The target is a polymerase nucleotidyl transferase domain-containing protein from Actinomycetota, possibly a single domain of it.

Target sequence: MRRATITVPDELAHALDDFIAAQPARPSLTSVLEAALEAYLTQAPTGCTGRLAHVARARPRLVQAARDHGATRIGVFGSVAEGTDGTDSDVDLWVETSPGATLFDLAAMRAELEAVLGDRVDLVTLGGLDAAAREELIARSFVL

Starting minibinder sequence: EEYYYAGRPDENNRYNVYVLRDGKLPTIRVTIREASELLKENLTPEQRAEGARRSRELQARYRAAGRSDDPFPVRAQ

Backbone model:
Amino acid sequence: MRRATITVPDELAHALDDFIAAQPARPSLTSVLEAALEAYLTQAPTGCTGRLAHVARARPRLVQAARDHGATRIGVFGSVAEGTDGTDSDVDLWVETSPGATLFDLAAMRAELEAVLGDRVDLVTLGGLDAAAREELIARSFVL
Amino acid sequence: EEYYYAGRPDENNRYNVYVLRDGKLPTIRVTIREASELLKENLTPEQRAEGARRSRELQARYRAAGRSDDPFPVRAQ
Repeated sequence: MRRATITVPDELAHALDDFIAAQPARPSLTSVLEAALEAYLTQAPTGCTGRLAHVARARPRLVQAARDHGATRIGVFGSVAEGTDGTDSDVDLWVETSPGATLFDLAAMRAELEAVLGDRVDLVTLGGLDAAAREELIARSFVL
Repeated sequence: EEYYYAGRPDENNRYNVYVLRDGKLPTIRVTIREASELLKENLTPEQRAEGARRSRELQARYRAAGRSDDPFPVRAQ
């Protein structure tokens, strides 16, 4: 057994408290941190670090935000997905939309996705791509 | 003023946006980000919600008329 002490930013501490309070099982802080460390270390060899890891952790919120505005699927592509992003790069997201989604819906979706990530989002739809281009984009992306 | 758009973006993911007024509409080509900024600068949240509802209605009429590959909006009645 190893003991360690860490200091966490207040926003993270509050999010952790909120997460624990929302769990029916009322898990201990130790059990939550152990699960989080195990998940992180399991993912680290896959290149899922940095900004892509941030997107991956936000997946449930991103999926919900997209669905609320008419998306049926959402994914990450471009420099963030490939690990070549600079600090000024946008997070490139694609969506597949229901037939009823409008540009108004897409504009609102982009704004909410930015709020969830705290980062600039460049949103595109699959509807503008032919089948081959769509398959290639999805194959090079992380589907959320 | 009302904003209308083609339902399918081009290969550069840009949408035609039309300002509906008397006579012919000018068009501009915008990304979703540019459209978001345009709509926020010019319309209230209530107007954006109404625009979305009207755009869905126009898209449905366009699809019913069999125009899936160039959904130039039907002009408002």

All structures and binding effects described here are predicted by computation, and none has been measured.

The first mutant, R48->Q, scores about level with the starting design. It replaces a positive side chain in the binder's second helix with a neutral polar one. Neither sequence can be placed on the target with confidence, so there are no reliable contacts to compare. The starting design remains the running best.

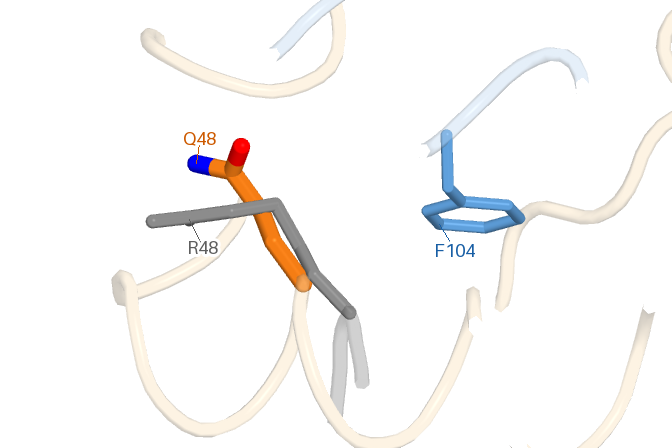
R48->Q near target F104, with the old side chain in gray, the new one in orange and target residues in blue. Throughout, dashed lines are the polar contacts of just the one model drawn; the text goes by what most predictions agree on, which may be fewer bonds.

With R48->L + R56->E, predicted affinity falls. Both substitutions lie in the second helix, where one removes a positive charge and the other reverses one. The binding mode is still uncertain, so contacts cannot explain the decline, and neither substitution can be singled out.

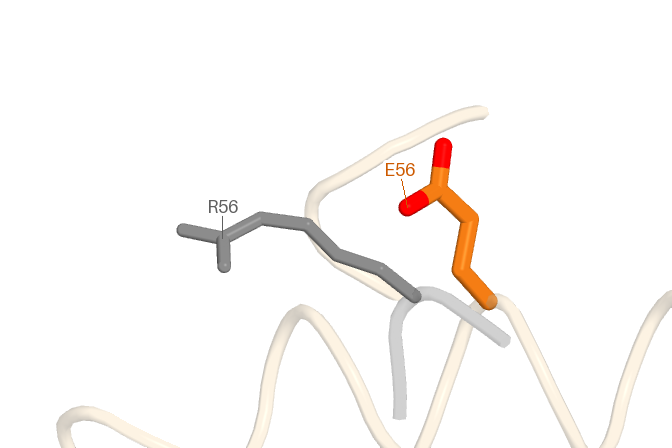
R56->E, with the old binder laid onto the new pose and no target residue close enough to draw.

S36->V also scores below the starting design. This substitution in the binder's first helix trades a small hydroxyl-bearing side chain for a branched, nonpolar one. Valine offers no side-chain hydrogen bond and is generally a poor helix former, but without a dependable model of the complex these are only possible causes.

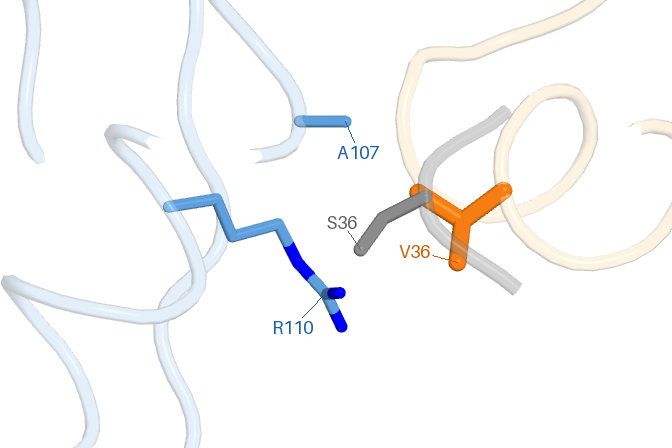
S36->V beside target A107 and R110.

For D10->L + L39->F, predicted affinity rises sharply. A well-defined binding mode now emerges where there was none. Binder F39, in the first helix, rests against target L103, F104 and A107, while binder L10, in a loop, only grazes target G128. A broad aromatic ring is well suited to covering that hydrophobic helical surface, which suggests a role for F39, although this mutant does not separate the two substitutions. Both are carried forward in the new running best.

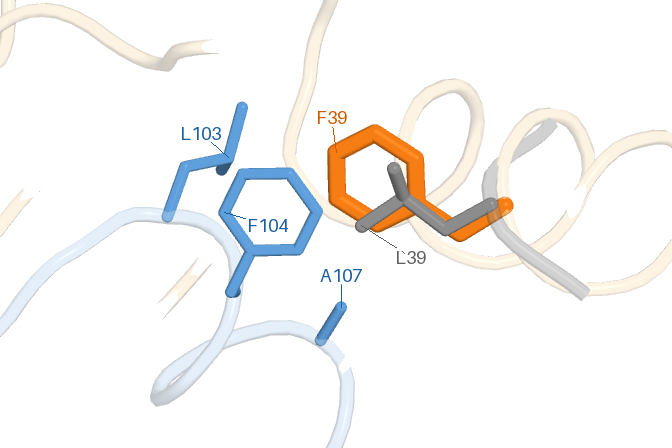
L39->F with target L103, F104 and A107.

S36->F scores far below the running best. Binder S36 sits against target A107 and hydrogen bonds to target R110, and with phenylalanine in its place the complex is no longer reliably modelled. The ring cannot make that hydrogen bond and is probably too large for the space. Since valine also fared poorly here, the position appears to need a small, polar side chain.

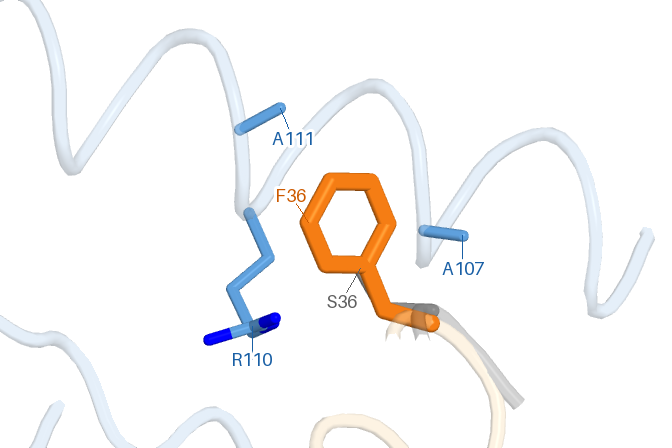
S36->F with target A107, R110 and A111.

Predicted affinity is lower with S55->A. Position 55, in the binder's second helix, touches target T102 as either serine or alanine, and binder P9 gains a contact with target G128. The serine hydroxyl may suit the polar threonine better than a bare methyl group does, but the contacts themselves do not account for the decline.

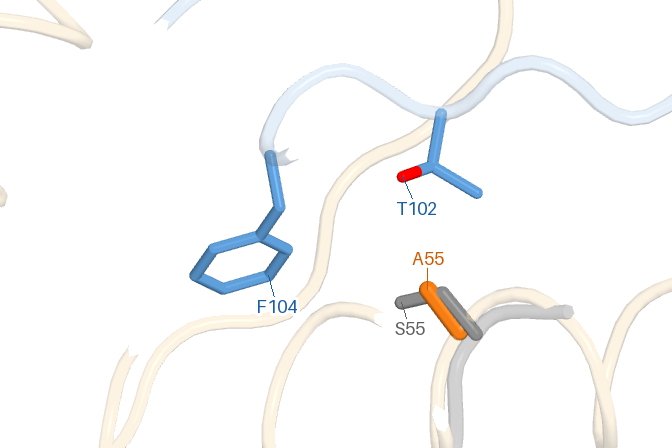
S55->A near target T102 and F104.

The mutant N13->M + R33->G shows a large fall in predicted affinity, and its position on the target becomes uncertain. In the running best, the binder's loop residue N13 lies against target V124 and G128, hydrogen bonds to both the backbone and side chain of target T125, and makes a backbone hydrogen bond with G128. Binder R33, in the first helix, forms a salt bridge with target D90 and contacts target R110, although it is close to the like charges of R110 and R120. Methionine lacks the amide group, and glycine removes the salt bridge and may loosen the helix. Either change could be responsible.

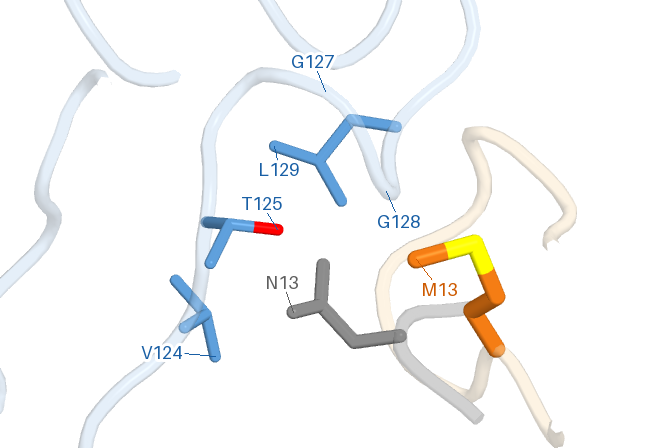
N13->M laid onto the earlier design's pose, with target V124, T125, G127, G128 and L129.

Y3->R scores above the running best. Neither tyrosine nor arginine at this position in the binder's first strand keeps a steady contact with the target, so the interface offers no direct explanation. An effect on the binder's own fold or surface charge is possible. R3 is carried forward alongside L10 and F39.

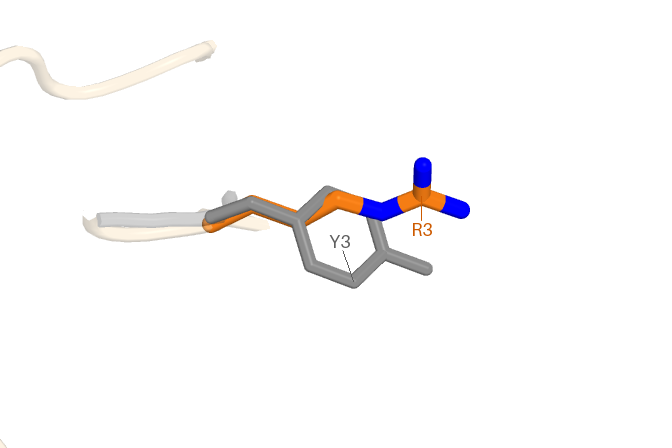
Y3->R, with no target residue close enough to draw.

The reversion L10->D is expected to hurt binding. Both residues make only marginal contact with target G128, and binder P9 comes to rest against that glycine in the mutant, so the contacts do not show why leucine is preferred. The comparison does indicate that L10 contributes in its own right. The binding mode survives without it, which is consistent with F39 being important in establishing that mode. L10 stays in the running best.

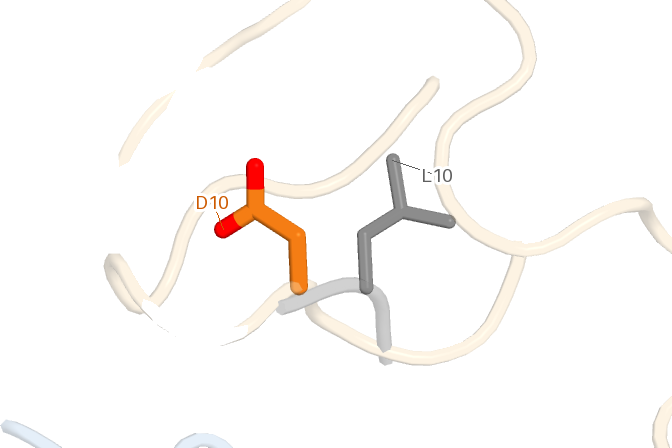
L10->D, with no target residue near enough to be shown.

G51->L lowers predicted affinity greatly. Binder G51, in the second helix, makes only slight contact with target F104, whereas leucine presses against the ring. Binder S55 also reaches F104 and binder R63 reaches target P99, but binder R56 loses its contact with target T102. The pattern suggests that the added bulk shifts the helix out of its preferred position, at a cost the new contacts do not repay.

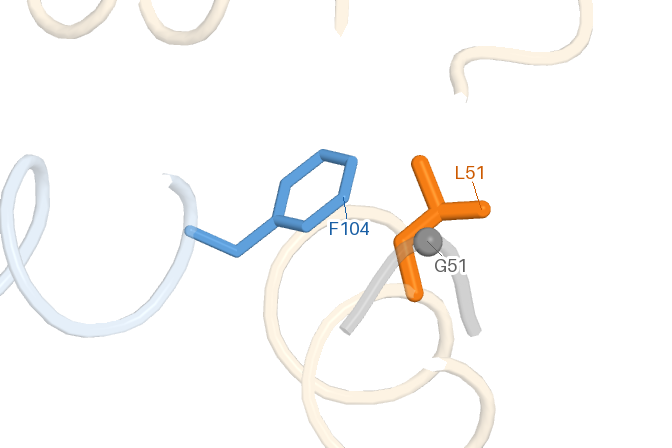
G51->L beside target F104.

On its own, N13->M scores far below the running best. As in the earlier double mutant, the binder can no longer be placed with confidence, this time with R33 intact. The likely cause is the loss of the asparagine's hydrogen bonds to target T125, which a methionine side chain cannot reproduce. N13->M is thus enough to cause a large predicted loss, and the separate effect of R33->G remains unknown.

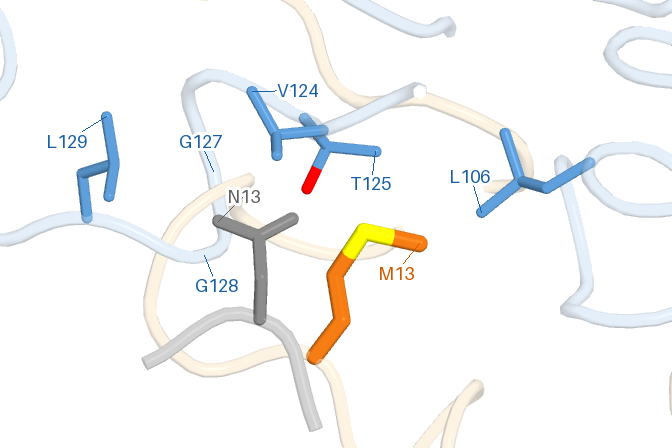
N13->M laid onto the earlier design's pose, with target L106, V124, T125 and G127 to L129.

Predicted affinity falls with Y4->H. Position 4, in the binder's first strand, brushes target F104 before and after the substitution, so the contacts leave the result unexplained. The larger, more hydrophobic tyrosine ring may be a better neighbor for F104, or may better support the binder's own core.

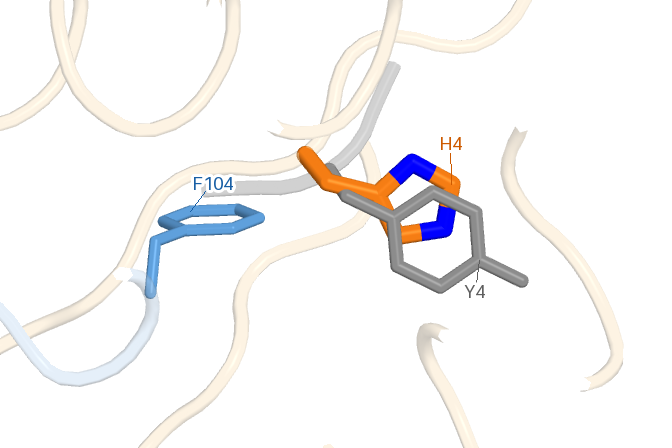
Y4->H near target F104.

Y15->I + I32->W is expected to hurt binding severely, and it leaves no well-defined complex. In the running best, binder Y15 on the second strand covers target L103 and L106, while binder I32 on the first helix fits against target L106, R110 and L123. Isoleucine at position 15 may be too short to cover the leucines, and tryptophan at position 32 may be too bulky for its site. The two effects cannot be separated.

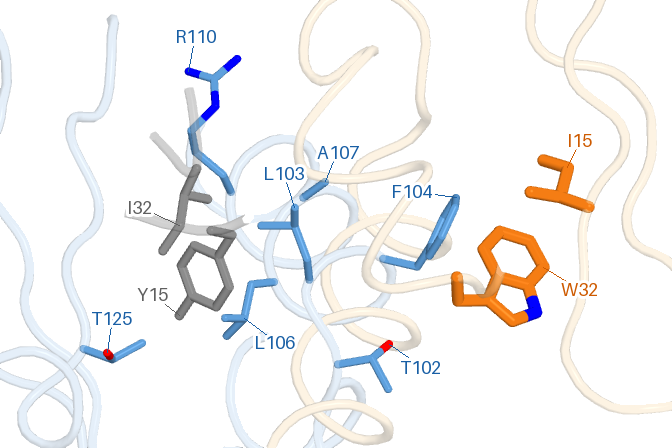
Y15->I + I32->W laid onto the earlier design's pose, with target residues including L103, L106, R110 and T125.

With A6->I, predicted affinity is much lower. The methyl group of binder A6, in the first strand, lies directly against target L103 and F104, and the isoleucine mutant has no reliable binding mode. Although the site is hydrophobic, it probably leaves too little room for a larger, branched side chain.

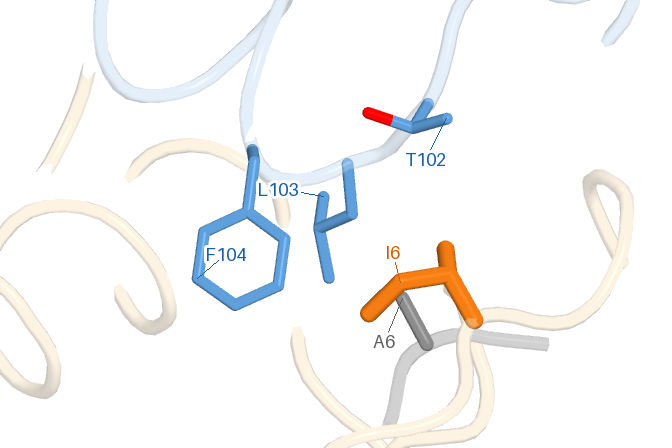
A6->I with target T102, L103 and F104.

V30->H likewise scores well below the running best. Binder V30, in the third strand, lightly touches target L103, whereas histidine keeps no steady contact with the target. So slight a contact hardly explains so large a fall. A bigger, polar ring may instead disturb the hydrophobic packing that supports the binding face.

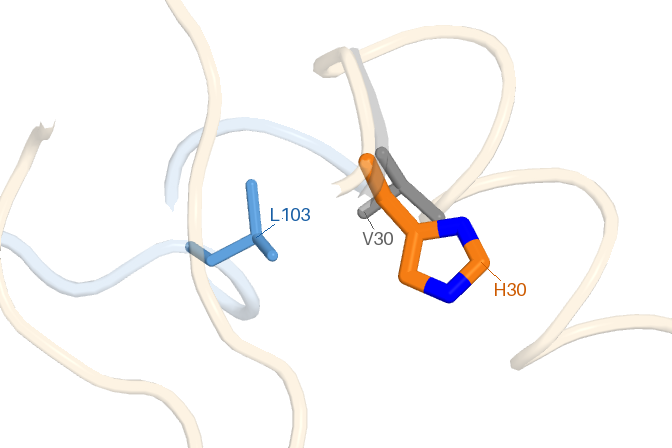
V30->H near target L103.

Y4->R brings a steep drop in predicted affinity. The tyrosine's glancing contact with target F104 disappears, and the arginine finds no lasting partner on the target. Histidine at this position was less costly, so the results are consistent with a preference for a large, uncharged aromatic ring. Given how little Y4 touches the target, its role may be largely structural.

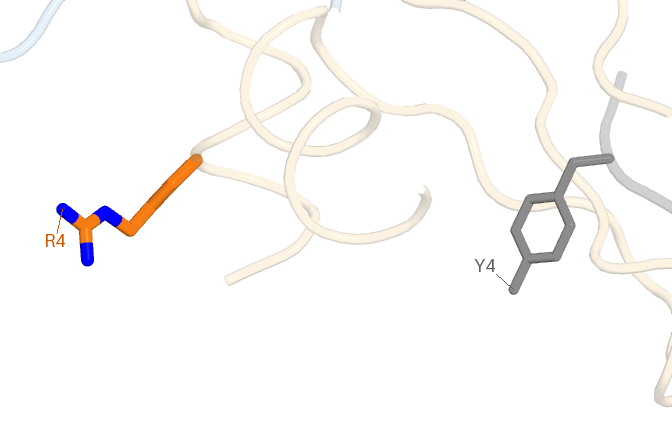
Y4->R, with the old binder laid onto the new pose and no target residue close enough to draw.

R48->I scores below the running best. Arginine and isoleucine both just reach target F104 from the binder's second helix, so the added hydrophobicity brings no new packing, and the contacts do not explain the loss. Glutamine was tolerated here in the starting design, which may mean that a long polar side chain suits this peripheral position.

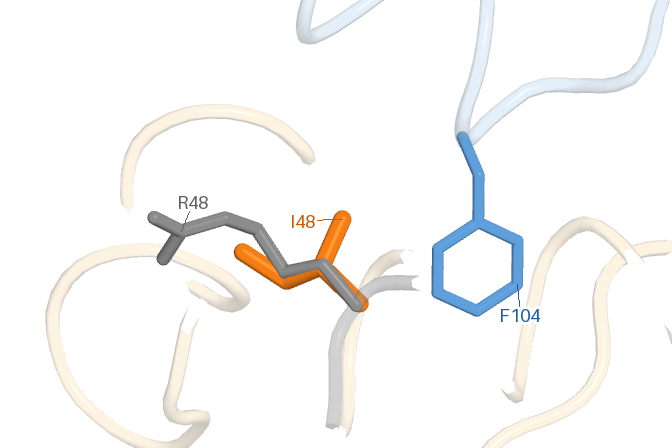
R48->I near target F104.

Predicted affinity is higher with Y15->W. Tryptophan on the binder's second strand keeps the tyrosine's contacts with target L103 and L106 and extends to target T125. Its larger ring system plausibly covers more of the nonpolar surface, linking the target's helix to the strand that binder N13 engages. W15 joins R3, L10 and F39 in the running best.

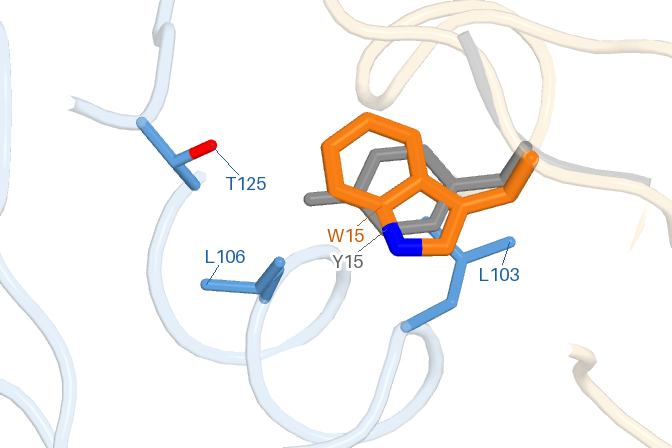
Y15->W with target L103, L106 and T125.

For R48->F + G51->M, predicted affinity falls. Both original residues only skim target F104. In the mutant, binder F48 lies against target F104 and A108, and binder M51 and S55 also meet F104. However, binder F39 loses its contact with target L103, and binder L43 loses F104. As with G51->L, extra bulk on the second helix appears to displace existing packing, though the share of each substitution is unresolved. Neither is kept.

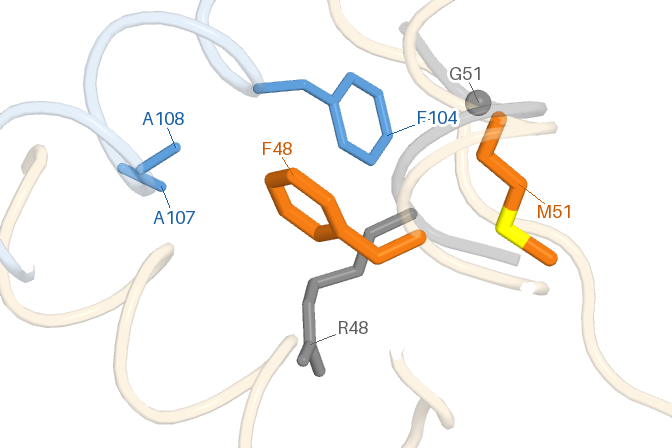
R48->F + G51->M with target F104, A107 and A108.

The best design overall is Y3->R + D10->L + Y15->W + L39->F. It scores far above the starting design and has a confidently predicted interface.

Final sequence: EERYYAGRPLENNRWNVYVLRDGKLPTIRVTIREASELFKENLTPEQRAEGARRSRELQARYRAAGRSDDPFPVRAQ

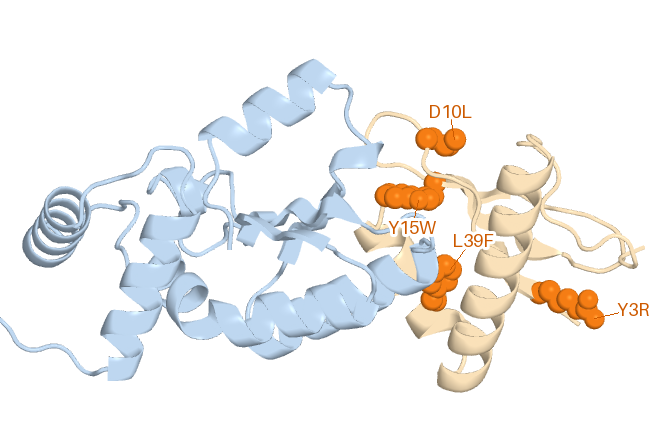
The whole final complex, with the target in pale blue, the binder in pale orange and the side chains that differ from the start as orange spheres.

The predictions favor a binder that closely covers the hydrophobic helical face formed by target L103, F104, L106 and A107. Large aromatic side chains suit binder positions 15 and 39, with W15 spanning target L103, L106 and T125, and F39 covering L103, F104 and A107. Binder I32 fits against target L106, R110 and L123, and binder A35, L43 and A52 complete the packing around L103 and F104. Small side chains are favored where the surfaces appear to meet closely: alanine at position 6, serine at 36 and glycine at 51.

Polar contacts border this patch. The best supported is binder N13, whose hydrogen bonds to target T125 appear to call for a polar side chain. Nearby, the backbone of binder N12 bonds to target G128. Binder S55 and R56 rest on target T102, with serine favored over alanine at position 55. Salt bridges join binder R33 to target D90 and D122, and binder R56 to target D105, although neither arginine was tested alone. Binder R3, Y4, L10 and V30 are also favored over the alternatives tried, despite little or no contact with the target.

The predictions argue against added bulk at binder positions 6, 36 and 51, a nonpolar replacement for N13 or R48, and histidine or arginine in place of Y4 or histidine in place of V30. Extra hydrophobic contact is expected to help where it extends the existing fit, as at position 15, and to hurt where it crowds target F104 and displaces neighboring contacts.